# Reshaping a minibinder against a bacterial amidohydrolase-related protein

A tyrosine stands on one helix of the target, a bacterial amidohydrolase-related domain-containing protein, offering an aromatic ring amid hydrophobic and acidic side chains. A 63-residue minibinder lays its strands across this surface.

Target: MSPVPACDWRVTQLPVTVTDQEITRLNEAGVKAVRFNIKRGGSEKLQYLESLAEQVYDLAKWHVELYVDSSELDNLKDRLIKLPAVSIDHLGLSKKGFKTLLWLVERGVKVKATGFGRVDFDVKQALQDVCKANPDALIFGTDRPSTRAPRPYSDDDIRLLIDALGGYAEKVFYDNALSLYQLSKTIDLAQ

Starting binder: MRFRIIIRPTEEDLEEVKKNKKVLDIKKPDFEVEVFENPKNGDLILFFKKKDGKHRLLDAKEV

Modelled complex:
């Protein structure tokens, strides 16, 4: 029997008024990141991005996970490269701005290899481009819940990733997630 | 659907994976990936096999 249950880690949304004590409590409960929903809203205001990102990183080493379209990245890039740890969902969603996404990737920004049915570009090529720009950048996940996606996750997404990346696929399924979520090798995690 | 990563499979973990339905079997020159689905909750487990005889059991967790 494991003294620590299989970790069911989560990404959460937090208001700017969150206390250090609440962040610590959430961390002990398995939360590993704060989400900003720039594309659809419903999360904290973007003006508080830096202060929340620094607070959660200093206390618990959480990253900030951004749901944002790559077309918006030119307006955000100078802010994003200053953050201690940040990831961008769904390969950035749009071909427009993908060059800026790659520019950020070269500078340590991570990318979630998720939402293959949400994007308007060739996923195989995009995976290869991001991996070439920084092989530590991609993290695979299943994008749950995907009820709003035009095409939800399917097993073919795993096949596509393996075909695109070959031997680098293990990094994308495993090593890069350990690094981003700062997990020991003894803790199970999902993306 | 969830996706879990299991870093250090035991013999019991390997036997548990065999109870799940295999949904993918992808063979490459240097490695093989088997993907199993838990029929009760849809969790996915990736079994990453390398040519040097080493392998990892990867499980996807819901995010």
């Amino acid at each position: 029997m494991s003294p620590v249950p299989a970790c069911d880690w989560r990404v959460t949304q937090l208001p700017v008024t969150v206390t250090d004590q609440e962040i610590t409590r959430l961390n002990e409960a398995g939360v590993k990141a704060v989400r900003f929903n720039i594309k659809r809203g419903g999360s904290e205001k973007l003006q508080y991005l830096e202060s929340l990102a620094e607070q959660v990183y200093d206390l618990a080493k959480w990253h900030v996970e951004l749901y944002v379209d790559s077309s918006e990245l030119d307006n955000l890039k100078d802010r994003l490269i200053k953050l201690p740890a940040v990831s961008i969902d769904h390969l950035g969603l749009s071909k427009k701005g993908f060059k800026t996404l790659l520019w950020l990737v070269e500078r340590g920004v991570k990318v979630k290899a998720t939402g293959f049915g949400r994007v308007d570009f060739d996923v195989k090529q995009a995976l290869q481009d991001v991996c070439k720009a920084n092989p530590d950048a991609l993290i695979f996940g299943t994008d749950r819940p995907s009820t709003r996606a035009p095409r939800p996750y399917s097993d073919d997404d795993i096949r596509l990733l393996i075909d695109a990346l070959g031997g680098y696929a293990e990094k994308v399924f495993y090593d890069n997630a350990l690094s981003l979520y700062q997990l020991s090798k003894t803790i199970d995690l999902a993306q | 659907m969830r996706f879990r990563i299991i870093i250090r499979p035991t013999e019991e973990d390997l036997e548990e994976v065999k109870k799940n339905k295999k949904v993918l079997d992808i063979k490459k020159p240097d490695f093989e990936v088997e993907v199993f689905e838990n029929p009760k909750n849809g969790d996915l487990i990736l079994f990453f096999k390398k040519k040097d005889g080493k392998h990892r059991l990867l499980d996807a967790k819901e995010v």

All structures and outcomes here are computed, and none is measured.

The tyrosine is the target's Tyr174, with Phe173 beside it and Ile158 and Ile162 on another helix. Each variant makes swaps in the best design so far, initially the starting binder, and is compared with it.

## p.Phe3Asn and p.Glu62Ile

The binder's strand residue Phe3 rests on target Thr142, and loop residue Glu62 grazes target Asp8. Together, these swaps likely lose heavily on binding. No reliable pose emerges. Losing the aromatic ring may matter, but the two effects cannot be separated.

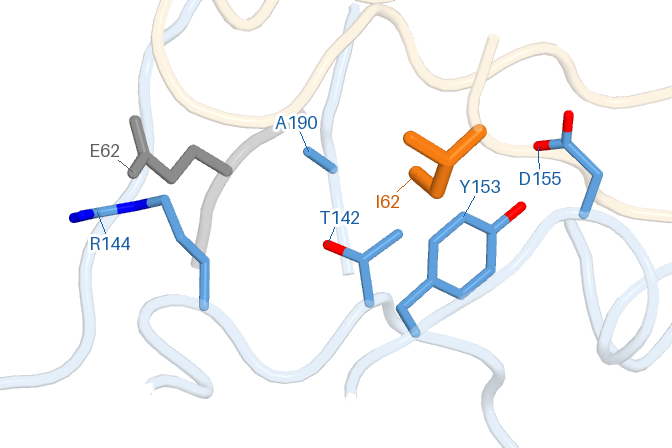
Close-up of p.Glu62Ile with target Thr142, Arg144 and Tyr153, showing the old side chain in gray, the new in orange and target residues in blue. In every panel, a dashed line is a polar contact in that particular model; the discussion ignores those that don't recur across predictions.

## p.Phe3Thr and p.Phe48Ile

Binder Phe3 meets target Thr142, while Phe48, on the fourth strand, covers target Ala169, Glu170 and Phe173. With both replaced, predicted affinity decreases. The pose is uncertain, perhaps because short, branched side chains cannot span what the rings covered.

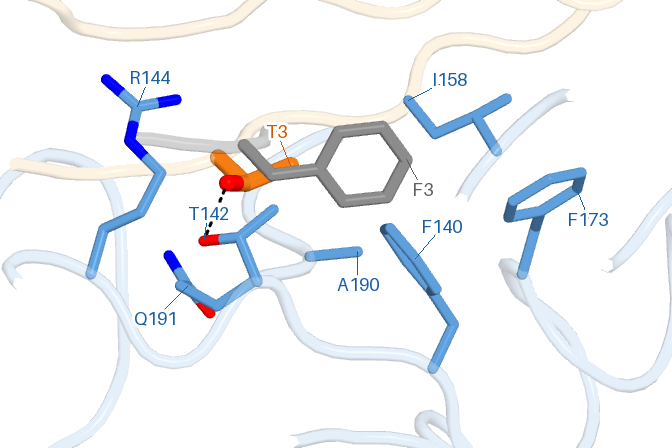
Close-up of p.Phe3Thr with target Phe140, Thr142 and Phe173.

## p.Arg4Ile and p.Asp59Trp

On the binder's strands, Arg4 brushes target Leu189 and Asp59 has no lasting contact. When these swaps are introduced, modelled binding declines sharply. The variant cannot be placed reliably, and the sparse original contacts do not explain why.

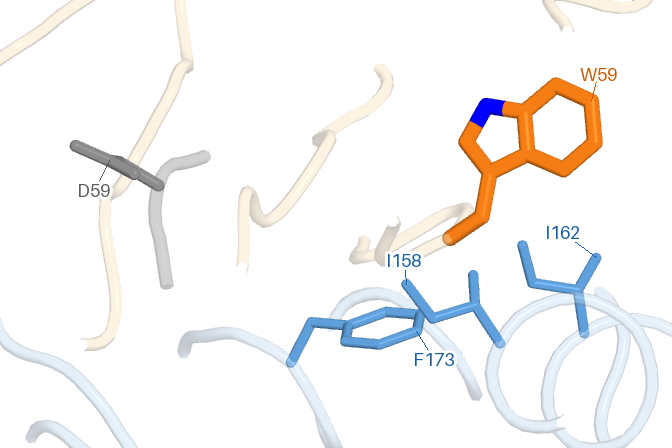
Close-up of p.Asp59Trp with target Ile158, Ile162 and Phe173.

## p.Ile6Leu, p.Val23His and p.Phe31His

Binder Ile6 and Val23 skim target Asp188 and Asp155 respectively, while Phe31, on the third strand, lies against target Ile162, Gly166 and Gly167. The predicted binding verdict is much worse. No dependable pose forms. Histidine may be too polar for the flat glycine patch, though all three swaps are suspects.

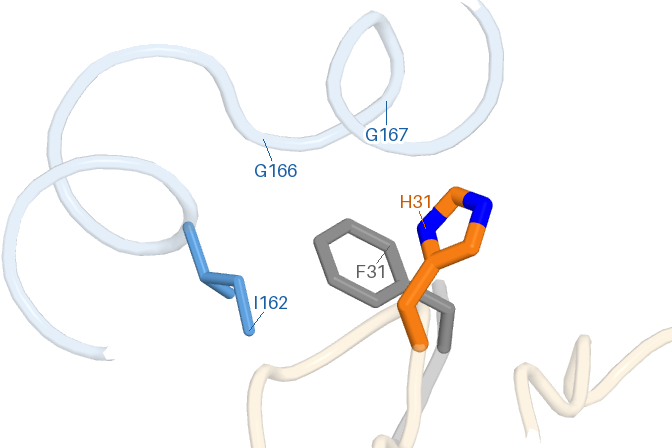
Close-up of p.Phe31His with target Ile162, Gly166 and Gly167.

## p.Val23Ile, p.Leu24Phe and p.Phe31Asp

On the binder's second strand, Val23 grazes target Asp155, and Leu24 contacts Asp155 and Ile158. Binder Phe31 covers target Ile162 and the glycines. This variant is expected to bind far less tightly. Its placement is unresolved; burying a charge at 31 or crowding position 24 could be responsible.

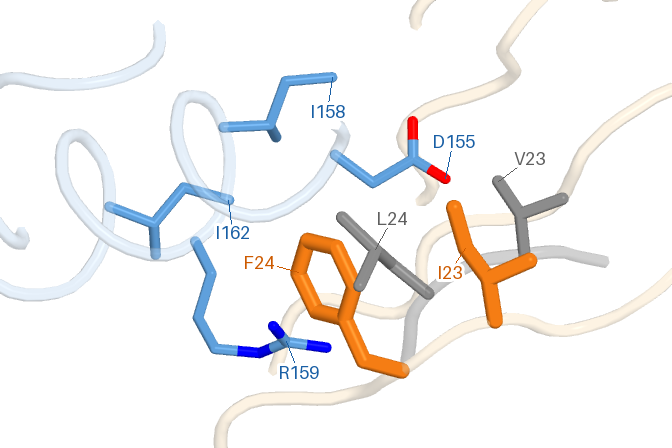
Close-up of p.Leu24Phe and p.Val23Ile with target Asp155, Ile158, Arg159 and Ile162.

## p.Arg8Asn

Binder Arg8, in a loop, lightly touches target Lys185 and Thr186. For this swap, the model expects binding to rise greatly, and it becomes the best design so far.

Asn8 makes no lasting contact, but the pose shifts. Binder Met1 reaches target Thr142, Ile5 reaches Phe173, and Leu24 trades Asp155 for Arg159, while binder Ile7 leaves Leu178 and Lys185. Removing a positive charge near that lysine may let the sheet settle better.

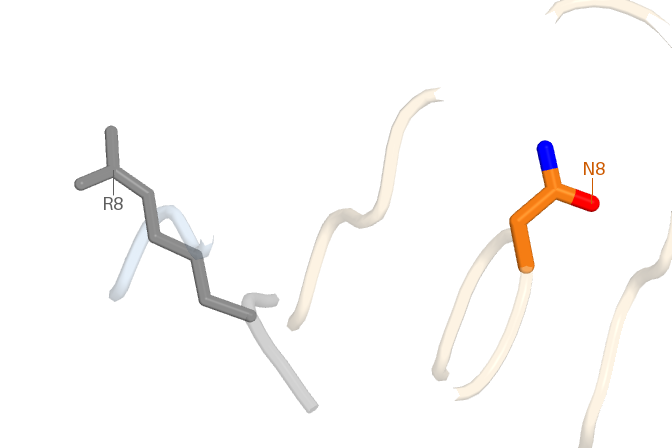
Close-up of p.Arg8Asn, with no target residue near enough to be drawn.

## p.Phe3Asn and p.Val63Asp

Binder Phe3 now nestles against target Trp9 and Phe140, and the terminal Val63 brushes Trp9. Against the best design so far, the pair likely loses by a wide margin. Asn3 only grazes target Thr142, Asp63 has no steady partner, and binder Glu62 loses its hydrogen bond to Thr142. Lost aromatic packing is a plausible cause.

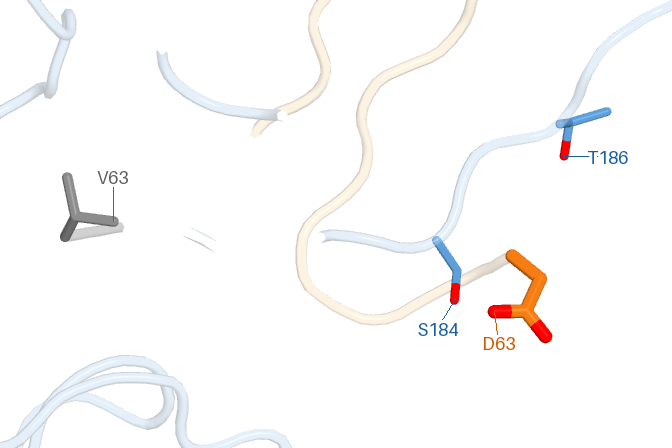
Close-up of p.Val63Asp with target Ser184 and Thr186.

## p.Ile26Val and p.Leu57Ile

Binder Ile26, on the second strand, contacts target Arg159 and Ile162; Leu57, on the fifth, contacts target Val4 and Thr186. Predicted affinity roughly holds, and the swaps are not kept. Val26 retains both partners, while Ile57 merely skims target Tyr174. These conservative changes seem to preserve the packing that matters.

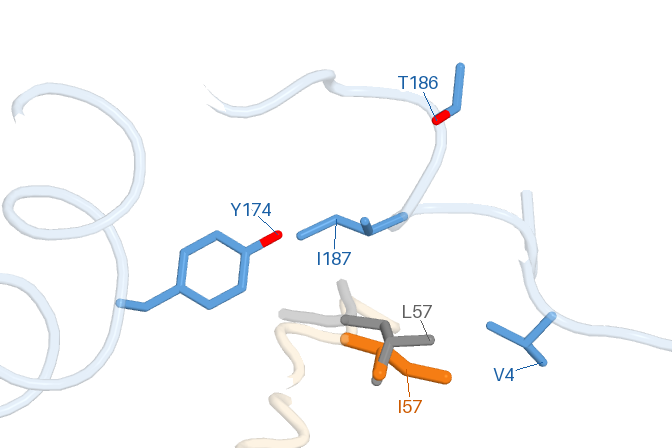
Close-up of p.Leu57Ile with target Val4, Tyr174 and Thr186.

## p.Lys54Leu and p.Glu62Pro

In the binder's loops, Lys54 grazes target Gln191, and Glu62 hydrogen-bonds to target Thr142 and the backbone of Asp143. With these swaps, modelled binding declines steeply. Neither new residue keeps a steady contact, and the shifted pose pulls binder Phe3 off target Phe140 and Ile5 off Phe173. Proline cannot reproduce glutamate's hydrogen bonds, which may contribute.

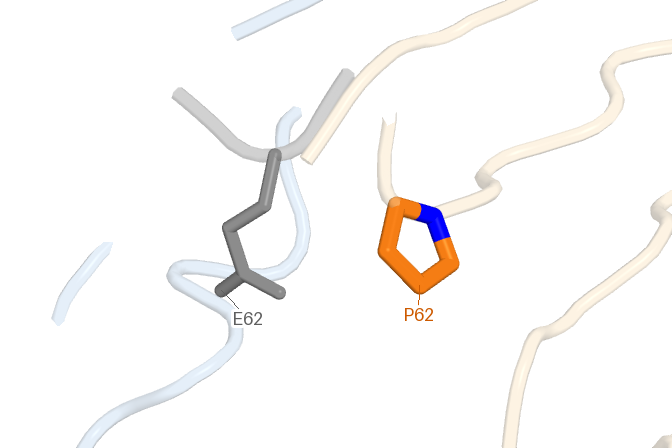
Close-up of p.Glu62Pro, with no target residue within drawing range.

## p.Phe48Met, p.Arg56Lys and p.Ala60Leu

Binder Phe48 covers target Ala169, Glu170 and Phe173. Arg56, on the fifth strand, forms salt bridges with target Glu170 and Asp175 and leans on Tyr174, while loop residue Ala60 meets target Trp9. The predicted verdict is improved binding, and all three swaps carry forward.

In a shifted pose, Met48 keeps the ring's partners, Lys56 retains Glu170 and Tyr174, and Leu60 brushes target Arg10, Phe140 and Ala177. Binder Glu37 no longer sits close to the like-charged target Asp155. Less repulsion or methionine's flexibility might help, but no swap earns the credit alone.

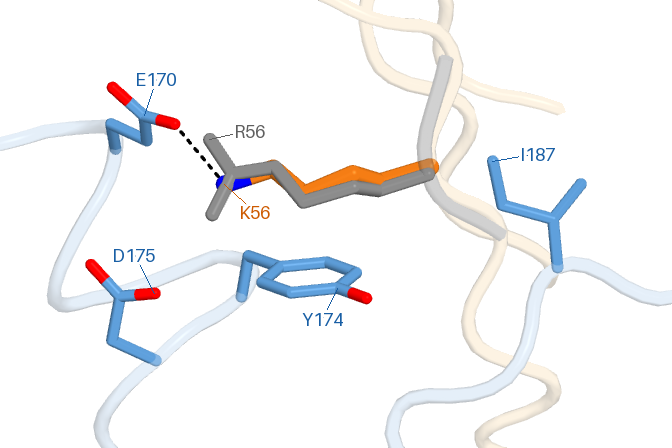
Close-up of p.Arg56Lys with target Glu170, Tyr174 and Asp175.

## p.Val35Asn

Binder Val35, on the third strand, sits against target Ile158. With asparagine there, the binder is expected to bind much less tightly. No credible pose remains. An amide probably pays to shed water beside a hydrocarbon that offers no hydrogen bond in return.

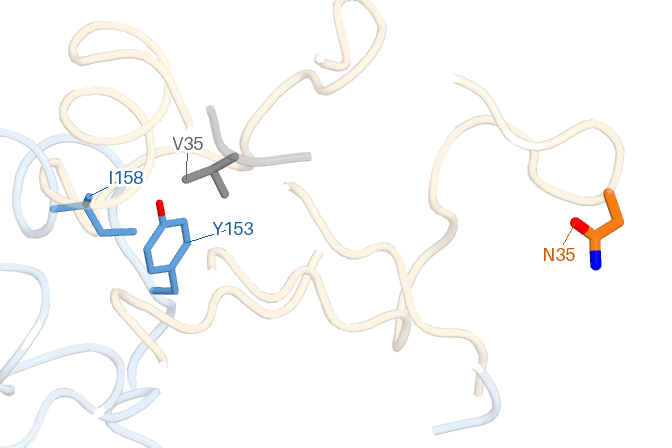
Close-up of p.Val35Asn with target Tyr153 and Ile158.

## p.Leu58Tyr and p.Glu62Tyr

Binder Leu58, on the fifth strand, fits among target Tyr174, Ala177, Leu178 and Leu183. Glu62 now makes backbone hydrogen bonds with target Asp8 and Arg10 and rests on Trp9. The model expects binding to fall substantially.

The pose moves: Tyr58 misses Leu178, Tyr62 only grazes Asp8, and binder Ile5 loses target Tyr174. The bulky rings may disrupt both the leucine's fit and the backbone pairing.

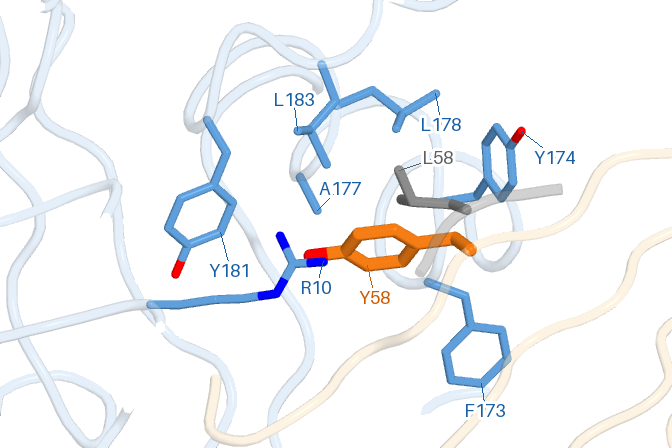
Close-up of p.Leu58Tyr with target Tyr174, Ala177, Leu178 and Leu183.

## p.Arg4Thr, p.Val23His and p.Lys61Tyr

Binder Arg4 has no steady partner, and Val23 rests on target Asp155. Loop residue Lys61 hydrogen-bonds to the backbone of target Cys7 and lies along Asp8, Trp9 and the like-charged Arg10. The trio likely ties on binding and is set aside.

Thr4 stays free, His23 hydrogen-bonds to Asp155, and Tyr61 keeps only Asp8. Binder Gly42 and Leu44 also engage target Arg144. Gains and losses may cancel.

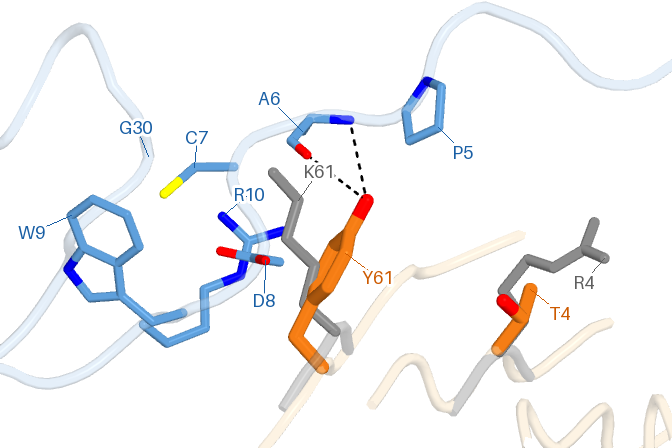
Close-up of p.Lys61Tyr and p.Arg4Thr with target Cys7, Asp8, Trp9 and Arg10.

## p.Val23Gly, p.Lys28His and p.Leu58Arg

Binder Val23 touches target Asp155; Lys28 leans on target Ile162 and forms a salt bridge with Asp163; Leu58 occupies the hydrophobic patch beside target Tyr174. After these swaps, computed affinity decreases markedly. No firm pose is found. A loosened strand, a lost salt bridge or a buried charge could each contribute.

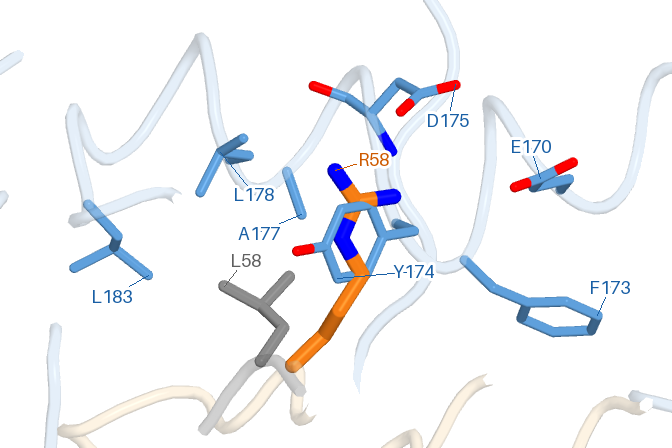
Close-up of p.Leu58Arg with target Tyr174, Ala177, Leu178 and Leu183.

## p.Val35Gln

The binder's Val35 contacts target Ile158. When glutamine is introduced, modelled binding declines severely. As with asparagine, the pose is unreliable. Both amides fare badly despite their different lengths, suggesting a need for valine's nonpolar, strand-favoring character.

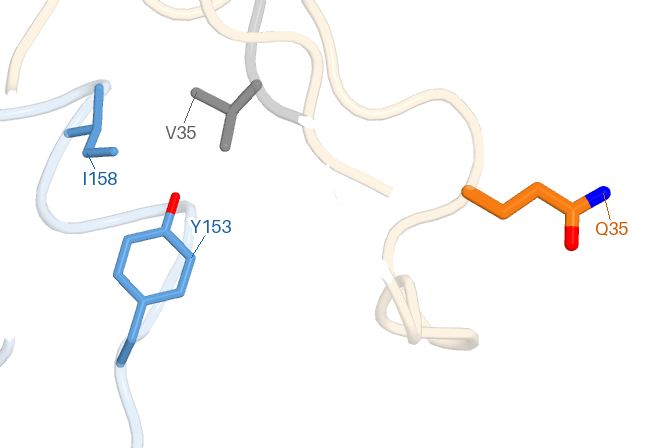
Close-up of p.Val35Gln with target Tyr153 and Ile158.

## p.Val23Thr and p.Leu57Glu

Binder Val23 rests on target Asp155, while Leu57 skims target Tyr174, Asp188 and Leu189. The predicted verdict is better binding, making this the best design so far.

Thr23 hydrogen-bonds to Asp155, and Glu57 just brushes Tyr174. Binder Met1 gains target Pro145, Leu24 regains Asp155, and the backbone of Gly42 bonds to target Arg144. Threonine plausibly helps by adding a hydroxyl to valine's shape. However, His23 also bonded to Asp155 in a variant that tied, and Glu57 may share the credit.

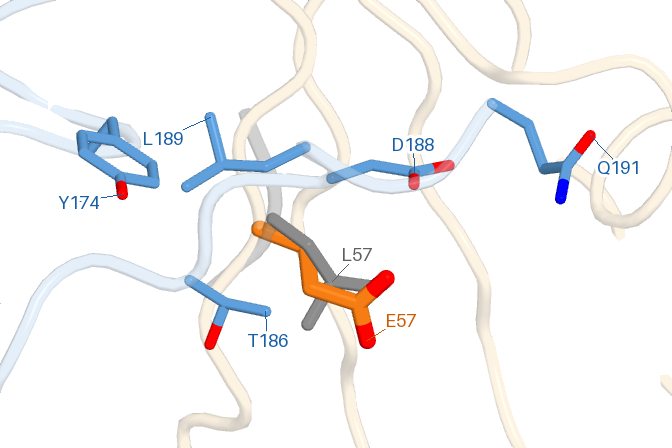
Close-up of p.Leu57Glu with target Tyr174, Asp188 and Leu189.

## p.Leu46Pro

Binder Leu46, on the fourth strand, bridges target Ile158 and Phe173. With proline, the binder is expected to bind far more weakly. Pro46 keeps Phe173 and makes a backbone hydrogen bond to target Tyr174, but loses Ile158. The pose shifts, separating binder Leu58 from target Leu178. Proline lacks a backbone NH and probably distorts the sheet.

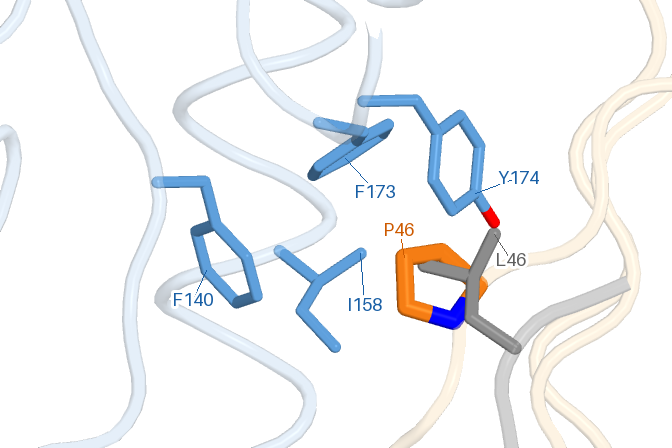
Close-up of p.Leu46Pro with target Ile158, Phe173 and Tyr174.

## p.Leu60Tyr

The binder's loop residue Leu60 lightly touches target Arg10, Phe140, Ala177 and Tyr181. For this swap, the model expects binding to fall, so leucine stays.

Tyr60 presses against target Phe140, Phe173 and Ala177, with backbone-mediated hydrogen bonds to Arg10 and Phe173. Yet binder Met1 loses target Pro145, Ile5 loses Tyr174, and Gly42 loses Arg144. The ring's local gains apparently cost more elsewhere.

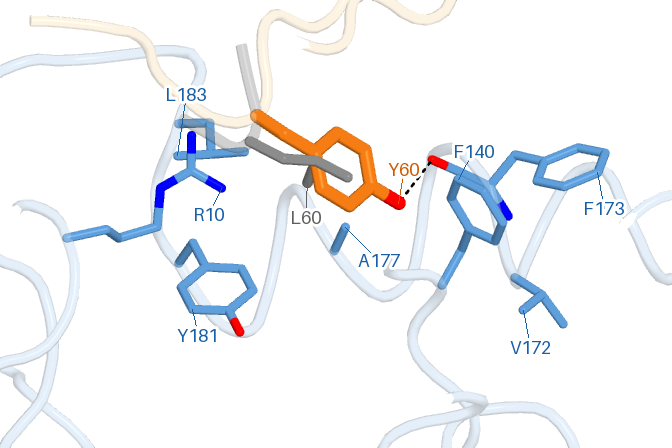
Close-up of p.Leu60Tyr with target Arg10, Phe140, Phe173 and Ala177.

## What this target wants from a binder

The best design overall carries p.Arg8Asn, p.Val23Thr, p.Phe48Met, p.Arg56Lys, p.Leu57Glu and p.Ala60Leu. It has a confidently modelled interface and is predicted to bind far better than the start.

Final binder: MRFRIIINPTEEDLEEVKKNKKTLDIKKPDFEVEVFENPKNGDLILFMKKKDGKHKELDLKEV

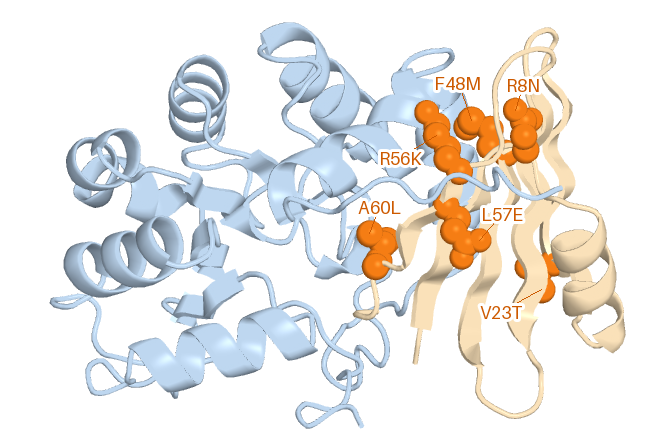
The final complex, with the target pale blue, the binder pale orange and side chains differing from the start as orange spheres.

The predictions favor a hydrophobic sheet face. Binder Leu24, Ile26, Phe31 and Val33 cover the target helix bearing Ile158 and Ile162, while Ile5, Ile7, Leu46, Met48 and Leu58 surround target Phe173 and Tyr174. Binder Phe3 supplies a ring against target Phe140, and Val35 appears important despite lacking a close contact in the final pose.

At the rim, they favor positive side chains at binder positions 50 and 56 for target Glu170 and Asp175, a hydrogen-bond donor at 23 for target Asp155, and asparagine over arginine at 8.

The clearest things to avoid are amides at binder position 35, proline at 46 and tyrosine at 60. Polar replacements at 3 and 31, larger residues at 58 and loss of Glu62 also look unfavorable, though these appear only alongside other swaps.